The target is the ferredoxin subunit of a nitrite reductase or ring-hydroxylating dioxygenase from Cyclobacteriaceae.

Target sequence: MKEFTVGNSQDQVISLFPERVIKRVALGEKILGVMRVGMEFYAFENSCPHRGASLLQANINGQGEIICPLHQYRFDLKTGQVKAGYCRDLEVFPAILTEDGLKITVPDS

Starting minibinder: GFYEEVKKIAEEAYEKAKKVFGDKVLEYEVQKLSDNQVAIYLNHLEDGGVTPQLLFLNKKDKDIEKLILDFFMTRENQ

Modelled complex:
């Protein structure tokens, strides 16, 4: 597991990630989607596990599920668990806001 | 320092990307986050509109020039 620290304060991180806007974020060679809701952050692979459609323009429903725009597969953003569809779970990454920045943990290689 | 080094590399990568992608590469900005961390913002025009992208670089990262070039030359939709 490799940890990246984005930014150097809570205020700086919040300004980098507008509320409920999915951004495509590059950390080393890893590319993910990152979204802020309040003081919580969600980091996930940016392609739908079903057919690889981009999740960067996906909607998030009132139950915290991301909805793939191609076939409306749904995934829980906290766990990645597929909630509608027949595919593997969405890969999600721990993203925790700290006083020293946003800590995102991704698998090695 | 690190910010100025990244700015120079990003400018060169941006000019290369403009030669390849033309008007679809809209704008970029390099922001110093700390003495050891820099962010690069890049906007691309794609089929769904403007796609905002962020690259976070730490001074300790390996192959910074390659990471920056790849960032400017990679599109969400090929």
């Amino acid at each position: 597991m490799k940890e990246f620290t984005v930014g150097n304060s809570q205020d700086q991180v919040i300004s980098l990630f507008p509320e409920r806007v999915i951004k495509r974020v590059a950390l080393g060679e890893k590319i993910l989607g990152v979204m802020r809701v309040g003081m919580e952050f969600y980091a996930f692979e940016n392609s739908c596990p079903h057919r690889g459609a981009s999740l960067l323009q996906a909607n998030i429903n009132g139950q915290g599920e991301i909805i793939c725009p191609l076939h409306q597969y749904r995934f829980d953003l906290k766990t990645g668990q597929v909630k509608a569809g027949y595919c593997r779970d969405l890969e999600v990454f721990p993203a925790i806001l700290t006083e020293d920045g946003l800590k995102i943990t991704v698998p090695d290689s | 320092g690190f910010y100025e080094e990244v700015k120079k590399i990003a400018e060169e990568a941006y000019e290369k990307a403009k030669k390849v992608f033309g008007d679809k590469v809209l704008e970029y900005e390099v922001q110093k986050l700390s003495d050891n961390q820099v962010a690069i913002y890049l906007n691309h025009l794609e089929d769904g509109g403007v796609t905002p992208q962020l690259l976070f670089l730490n001074k300790k990262d390996k192959d910074i020039e390659k990471l920056i070039l790849d960032f400017f030359m990679t599109r969400e939709n090929q």

All structures and effects on binding described here are computed, not measured.

## Variant 1: F56->L

Binder F56, on strand 3, sits among target V6, L16, F17, V25 and L27 and pairs its backbone with A26. Introduced into the starting binder, F56->L is a predicted setback for binding and is dropped. No reliable bound structure emerges. Leucine probably fills this hydrophobic patch less fully, at a cost in this sequence context.

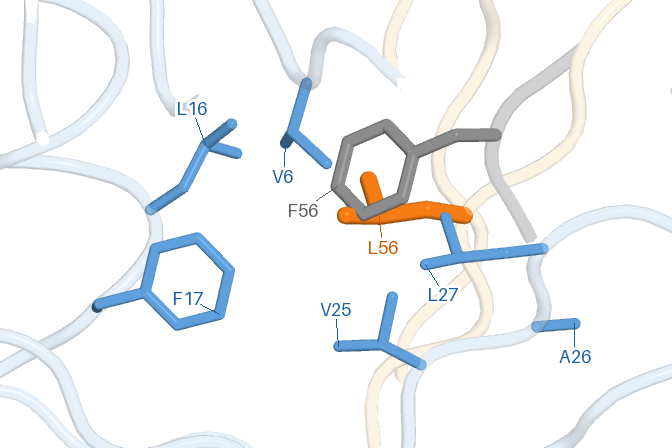
F56->L beside target V6, L16, F17, V25 and L27, with the old side chain gray, the new one orange and target residues blue. In every panel, a dashed line is a polar contact in that particular model; the discussion ignores those that don't recur across predictions.

## Variant 2: G49->K

Binder G49 lies in a loop, with no consistent target contact. Relative to the running best, G49->K gives an equivalent predicted binder and is not kept. The lysine reaches target Q57, but resting against this polar residue appears to add little.

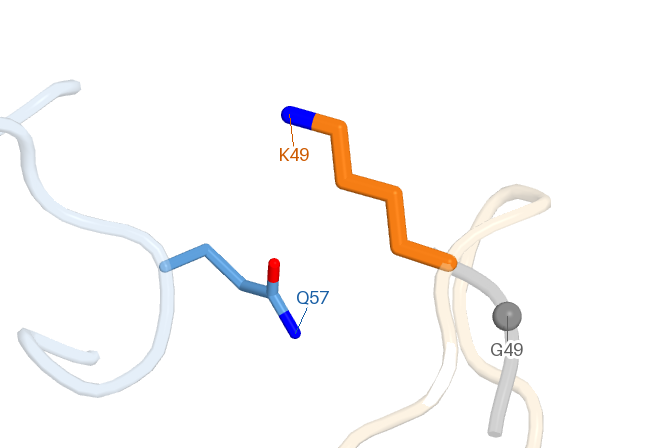
G49->K with target Q57.

## Variant 3: L67->K

Binder L67, on helix 2, rests against target G28 and E29. Scoring L67->K suggests poorer binding, so leucine stays. The variant cannot be placed with confidence. Although lysine could in principle pair with E29, leucine's nonpolar packing may matter more.

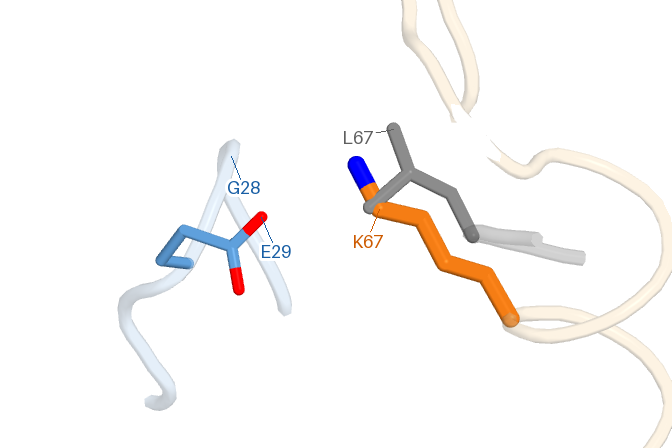
L67->K next to target G28 and E29.

## Variant 4: Q37->L

Binder Q37, on strand 2, hydrogen-bonds to the backbone of target T5 and G7 and touches V6. In this binder, Q37->L is a computed setback and is dropped. Its binding mode is uncertain, but leucine's side chain cannot form those hydrogen bonds, which likely explains the loss.

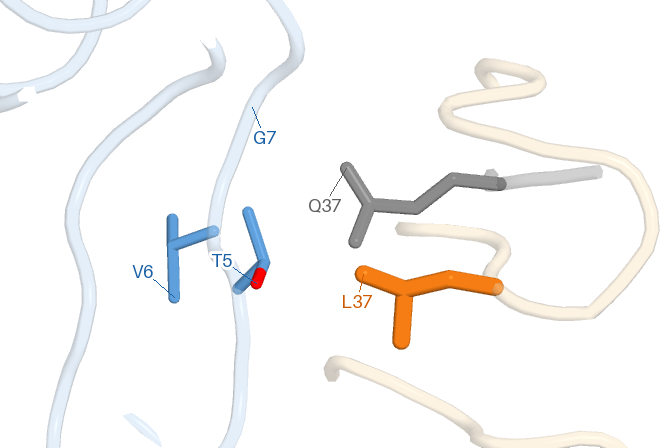
Q37->L beside target T5, V6 and G7.

## Variant 5: Q37->Y

An aromatic ring now replaces the same glutamine, facing target T5, V6 and G7. Relative to the running best, Q37->Y makes a poorer predicted binder, and glutamine stays. The model settles on no clear complex. Tyrosine can hydrogen-bond, but its bulk and reach probably keep it from standing in for the amide.

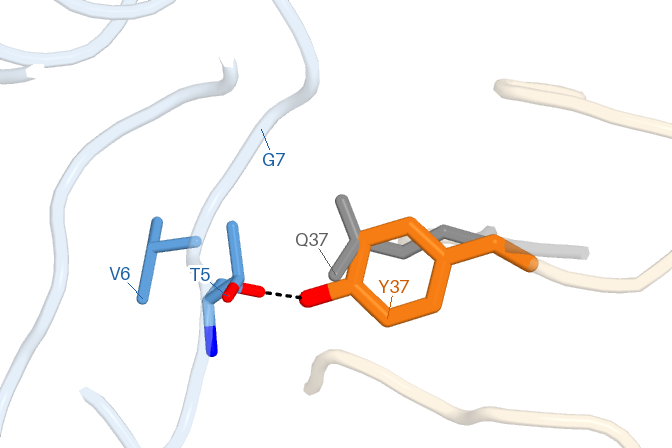
Q37->Y beside target T5, V6 and G7.

## Variant 6: E76->P

Binder E76, in the C-terminal loop, hydrogen-bonds to target S54 and lies against S54 and L56. Scoring E76->P suggests far better binding, and this variant becomes the running best.

The proline only grazes target R24, N46 and L56. Elsewhere, binder P52 gains contact with target K23 and a backbone pairing with R24, while binder N77 takes up a hydrogen bond to target S54. The benefit may be indirect: a stiffer loop with one less charge could let strand 3 seat more fully.

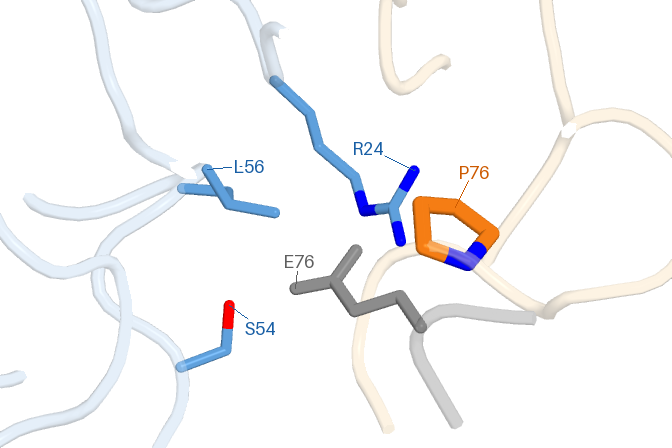
E76->P near target R24, S54 and L56.

## Variant 7: V50->I

Binder V50, on strand 3, only brushes target Q57. Introduced into this binder, V50->I is predicted to be neutral and is not kept. I50 makes a backbone hydrogen bond to Q57, which needs no particular side chain, so the extra carbon seems to contribute little.

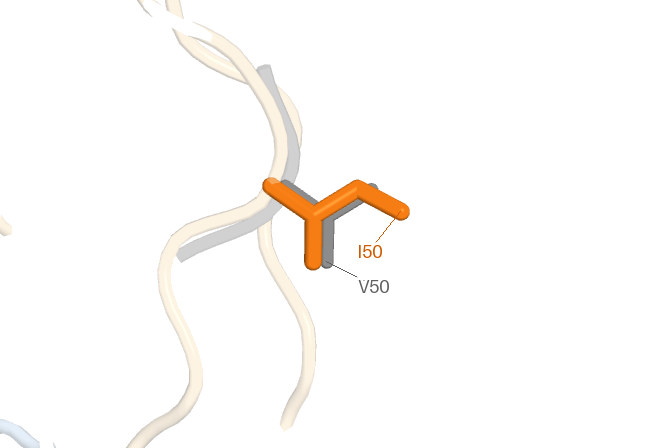
V50->I, with no target residue near enough to show.

## Variant 8: Q37->L + P52->D + Q53->E

Binder Q37 bonds to the backbone of target T5 and G7. On strand 3, P52 touches target K23 and pairs with R24, while Q53 lies along R24 and hydrogen-bonds to it. Relative to the running best, the trio makes a far poorer predicted binder and is dropped. No dependable complex results. Q37->L was already unfavorable alone, and the two new acids' share cannot be separated out.

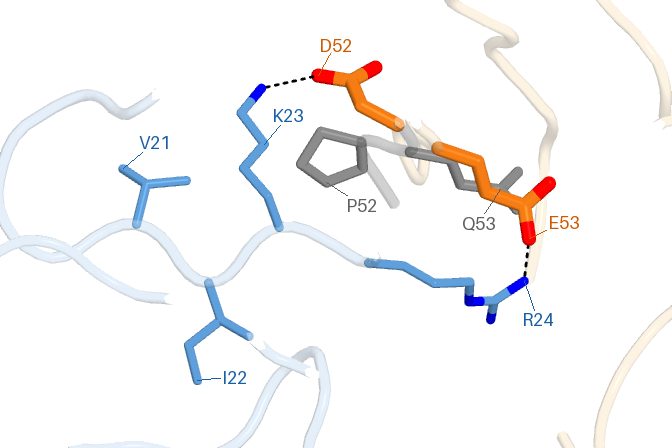
P52->D + Q53->E beside target V21, I22, K23 and R24.

## Variant 9: N77->Q

Binder loop residue N77 touches and hydrogen-bonds to target S54. Scoring N77->Q suggests poorer binding, so asparagine stays. Q77 makes a backbone hydrogen bond to S54 but loses the packing, perhaps because the longer side chain carries its amide too far.

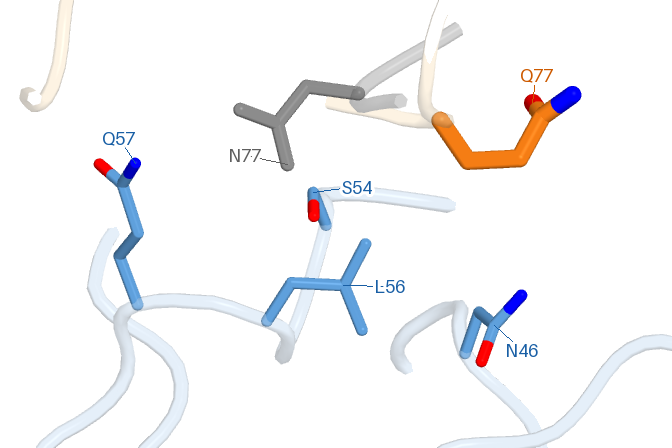
N77->Q near target N46, S54, L56 and Q57.

## Variant 10: Q53->L + F56->A + N77->Y

Binder Q53 and N77 hydrogen-bond to target R24 and S54 respectively, and binder F56 fills the hydrophobic patch. Together, these mutations are a large predicted setback and are discarded. The bound arrangement is unresolved. Alanine would leave the patch mostly bare, and both amides are gone, so several losses may add up.

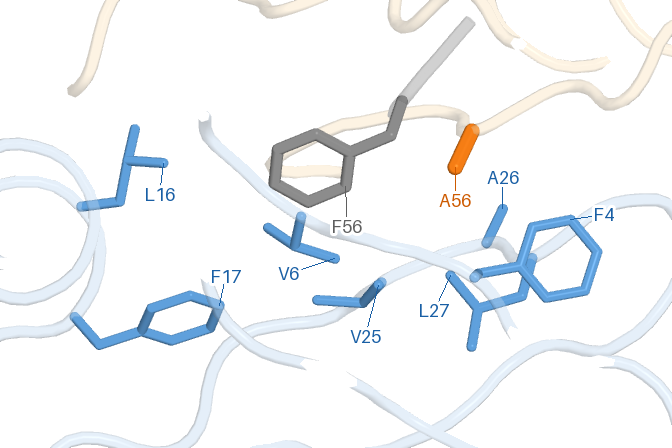
F56->A facing target V6, L16, F17, V25 and L27.

## Variant 11: T51->Q

Binder T51, on strand 3, contacts target L56 and hydrogen-bonds to Q57. Relative to the running best, T51->Q leaves predicted binding about the same and is not kept. Glutamine preserves both contacts and adds a hydrogen bond to the backbone of target I22, which may only repay the cost of ordering a longer polar side chain.

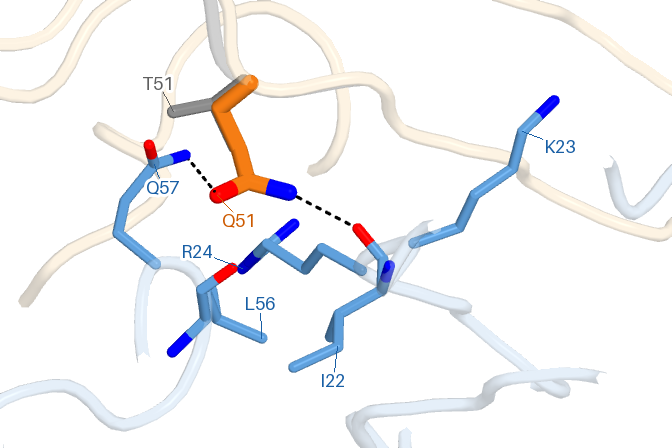
T51->Q among target I22, K23, R24, L56 and Q57.

## Variant 12: T51->Y

The same threonine, against target L56 and Q57, becomes tyrosine. Scoring T51->Y suggests better binding, and it joins E76->P in the running best. Y51 gives up the hydrogen bond to Q57 and lies against both residues. A broad ring seems to suit this surface better than additional polar bonds.

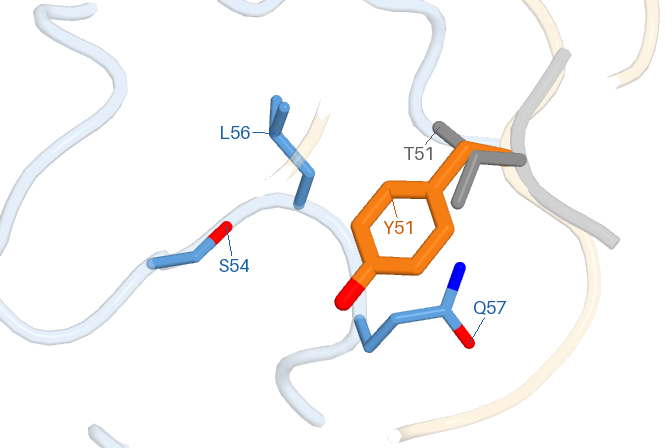
T51->Y with target S54, L56 and Q57.

## Variant 13: K32->Q + Q37->V + F71->R

Binder K32 (strand 1) and F71 (helix 2) only skim target Q12 and R24 respectively, while binder Q37 bonds to the target backbone on either side of V6. In this binder, the combination is a large computed setback and is dropped. Its placement is unreliable. Losing the Q37 amide is a plausible cause, though the other mutations are not tested alone.

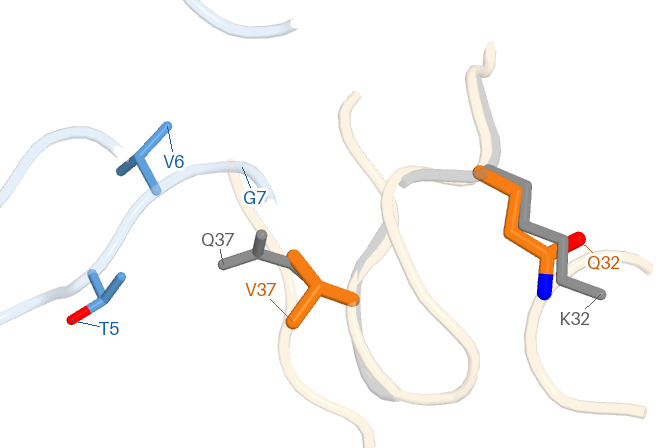
Q37->V + K32->Q, overlaid on the earlier design's pose, with target T5, V6 and G7.

## Variant 14: Q37->H

Histidine replaces the binder glutamine that touches target V6 and bonds to T5 and G7. Relative to the running best, Q37->H makes a far poorer predicted binder and is discarded. No convincing complex is modelled. Polarity alone appears insufficient, as the ring probably cannot place a donor and an acceptor where glutamine does.

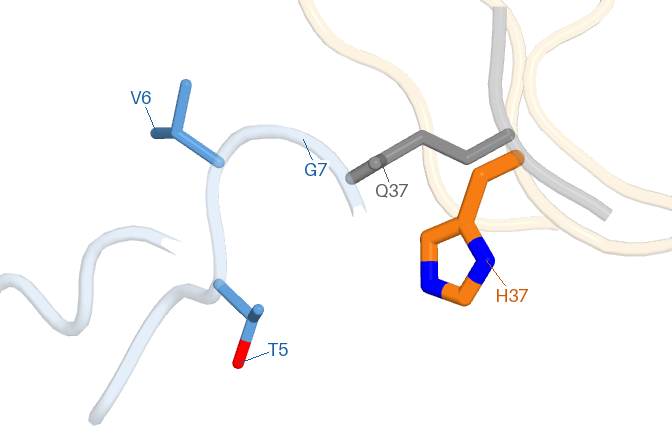
Q37->H beside target T5, V6 and G7.

## Variant 15: G49->K + Q53->E + F56->L

Binder G49 grazes target Q57, Q53 hydrogen-bonds to target R24, and F56 covers the hydrophobic patch. Scoring the three mutations suggests far poorer binding, and the running best stands.

K49 touches Q57, and E53 forms a salt bridge with R24. Binder L56 keeps target V6, L27 and the A26 pairing but loses L16, F17 and V25. Binder L54 trades target K23 for V25, and binder L67 leaves target G28. Reduced packing may outweigh the salt bridge, though Q53->E could itself be costly.

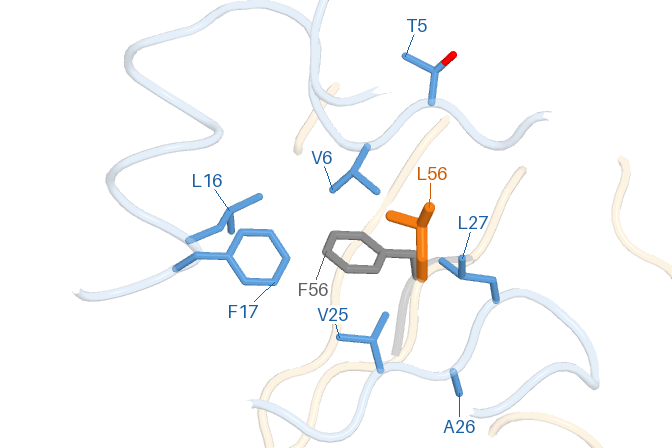
F56->L with target V6, L16, F17, V25, A26 and L27.

## Variant 16: Q31->V + Y41->T + F56->L

Binder Q31 (strand 1) and Y41 (strand 2) lightly touch target L16 and K23 respectively, and binder F56 occupies the hydrophobic patch. Introduced together, these mutations are a large predicted improvement, and all three enter the running best.

V31 now presses against target L16, T41 brushes L16 and K23, and binder L56 again holds target V6, L27 and the A26 pairing. Binder L33 gains contact with target G7 but loses its backbone bond to N8. Binder P52 and L54 leave target K23 for V21 and V25 respectively.

F56->L was unfavorable alone, so context seems to matter. Valine may cover L16 in place of the ring, and the smaller T41 may let the sheet settle differently. Both residues also favor strands, but no single mutation can be credited.

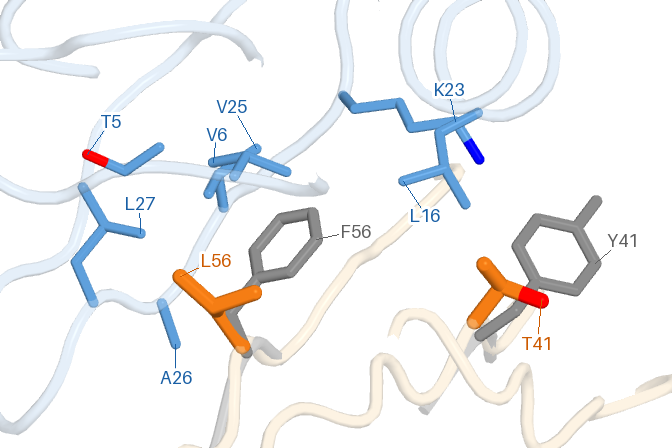
F56->L + Y41->T with target V6, L16, K23, V25 and L27.

## Variant 17: L33->K + V50->A + L55->G

Binder L33, on strand 1, contacts target G7, Q12 and L16, with a backbone hydrogen bond to Q12. On strand 3, V50 has a backbone bond to target Q57, and L55 rests on target A26. Relative to the running best, this set makes a far poorer predicted binder and is dropped.

The binder shifts. K33 touches target T5 and bonds to the backbone of T5 and G7, while binder Q37 leaves G7 for target E3 and F4. Binder L56 also meets F4. A50 loses steady contact, G55 only grazes A26, and Y51 comes off target L56 and Q57. Lost nonpolar packing and a glycine-loosened strand may both contribute.

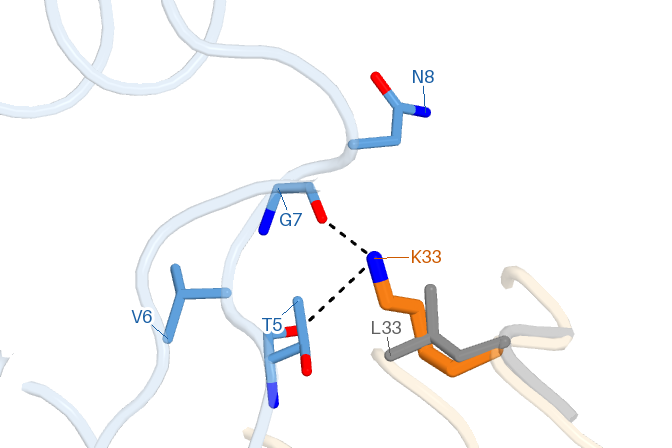
L33->K with target T5, V6, G7 and N8, the old binder overlaid on the new pose.

## The best design

Variant 16 is the best overall, with far better predicted binding than the start. It carries Q31->V + Y41->T + T51->Y + F56->L + E76->P.

Final sequence: GFYEEVKKIAEEAYEKAKKVFGDKVLEYEVVKLSDNQVAITLNHLEDGGVYPQLLLLNKKDKDIEKLILDFFMTRPNQ

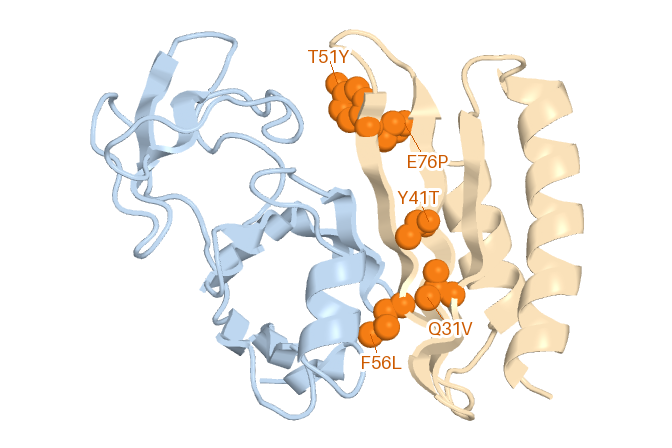
The final complex, with the target pale blue, the binder pale orange and side chains that differ from the start as orange spheres.

## What this target wants

The predictions favor a binder strand that pairs with the backbone of target R24 and A26, here through positions 52, 54 and 56. Nonpolar side chains surround this pairing: binder V31, L33, A39 and L54 cover target L16, while binder L56 meets target V6 and L27. Leucine at 56 is favored only alongside V31 and T41; in the other variants tried, phenylalanine fares better.

Elsewhere on the binder, the predictions favor glutamine at 37 for the backbone of target T5 and G7, tyrosine at 51 against target L56 and Q57, proline at 76, and asparagine over glutamine at 77. Binder Q53 holds target R24, though it is never tested alone.

They disfavor replacing binder Q37, putting lysine at 67, and combinations that strip nonpolar side chains from positions 33, 55 or 56. An added hydrogen bond or salt bridge does not by itself signal better predicted binding.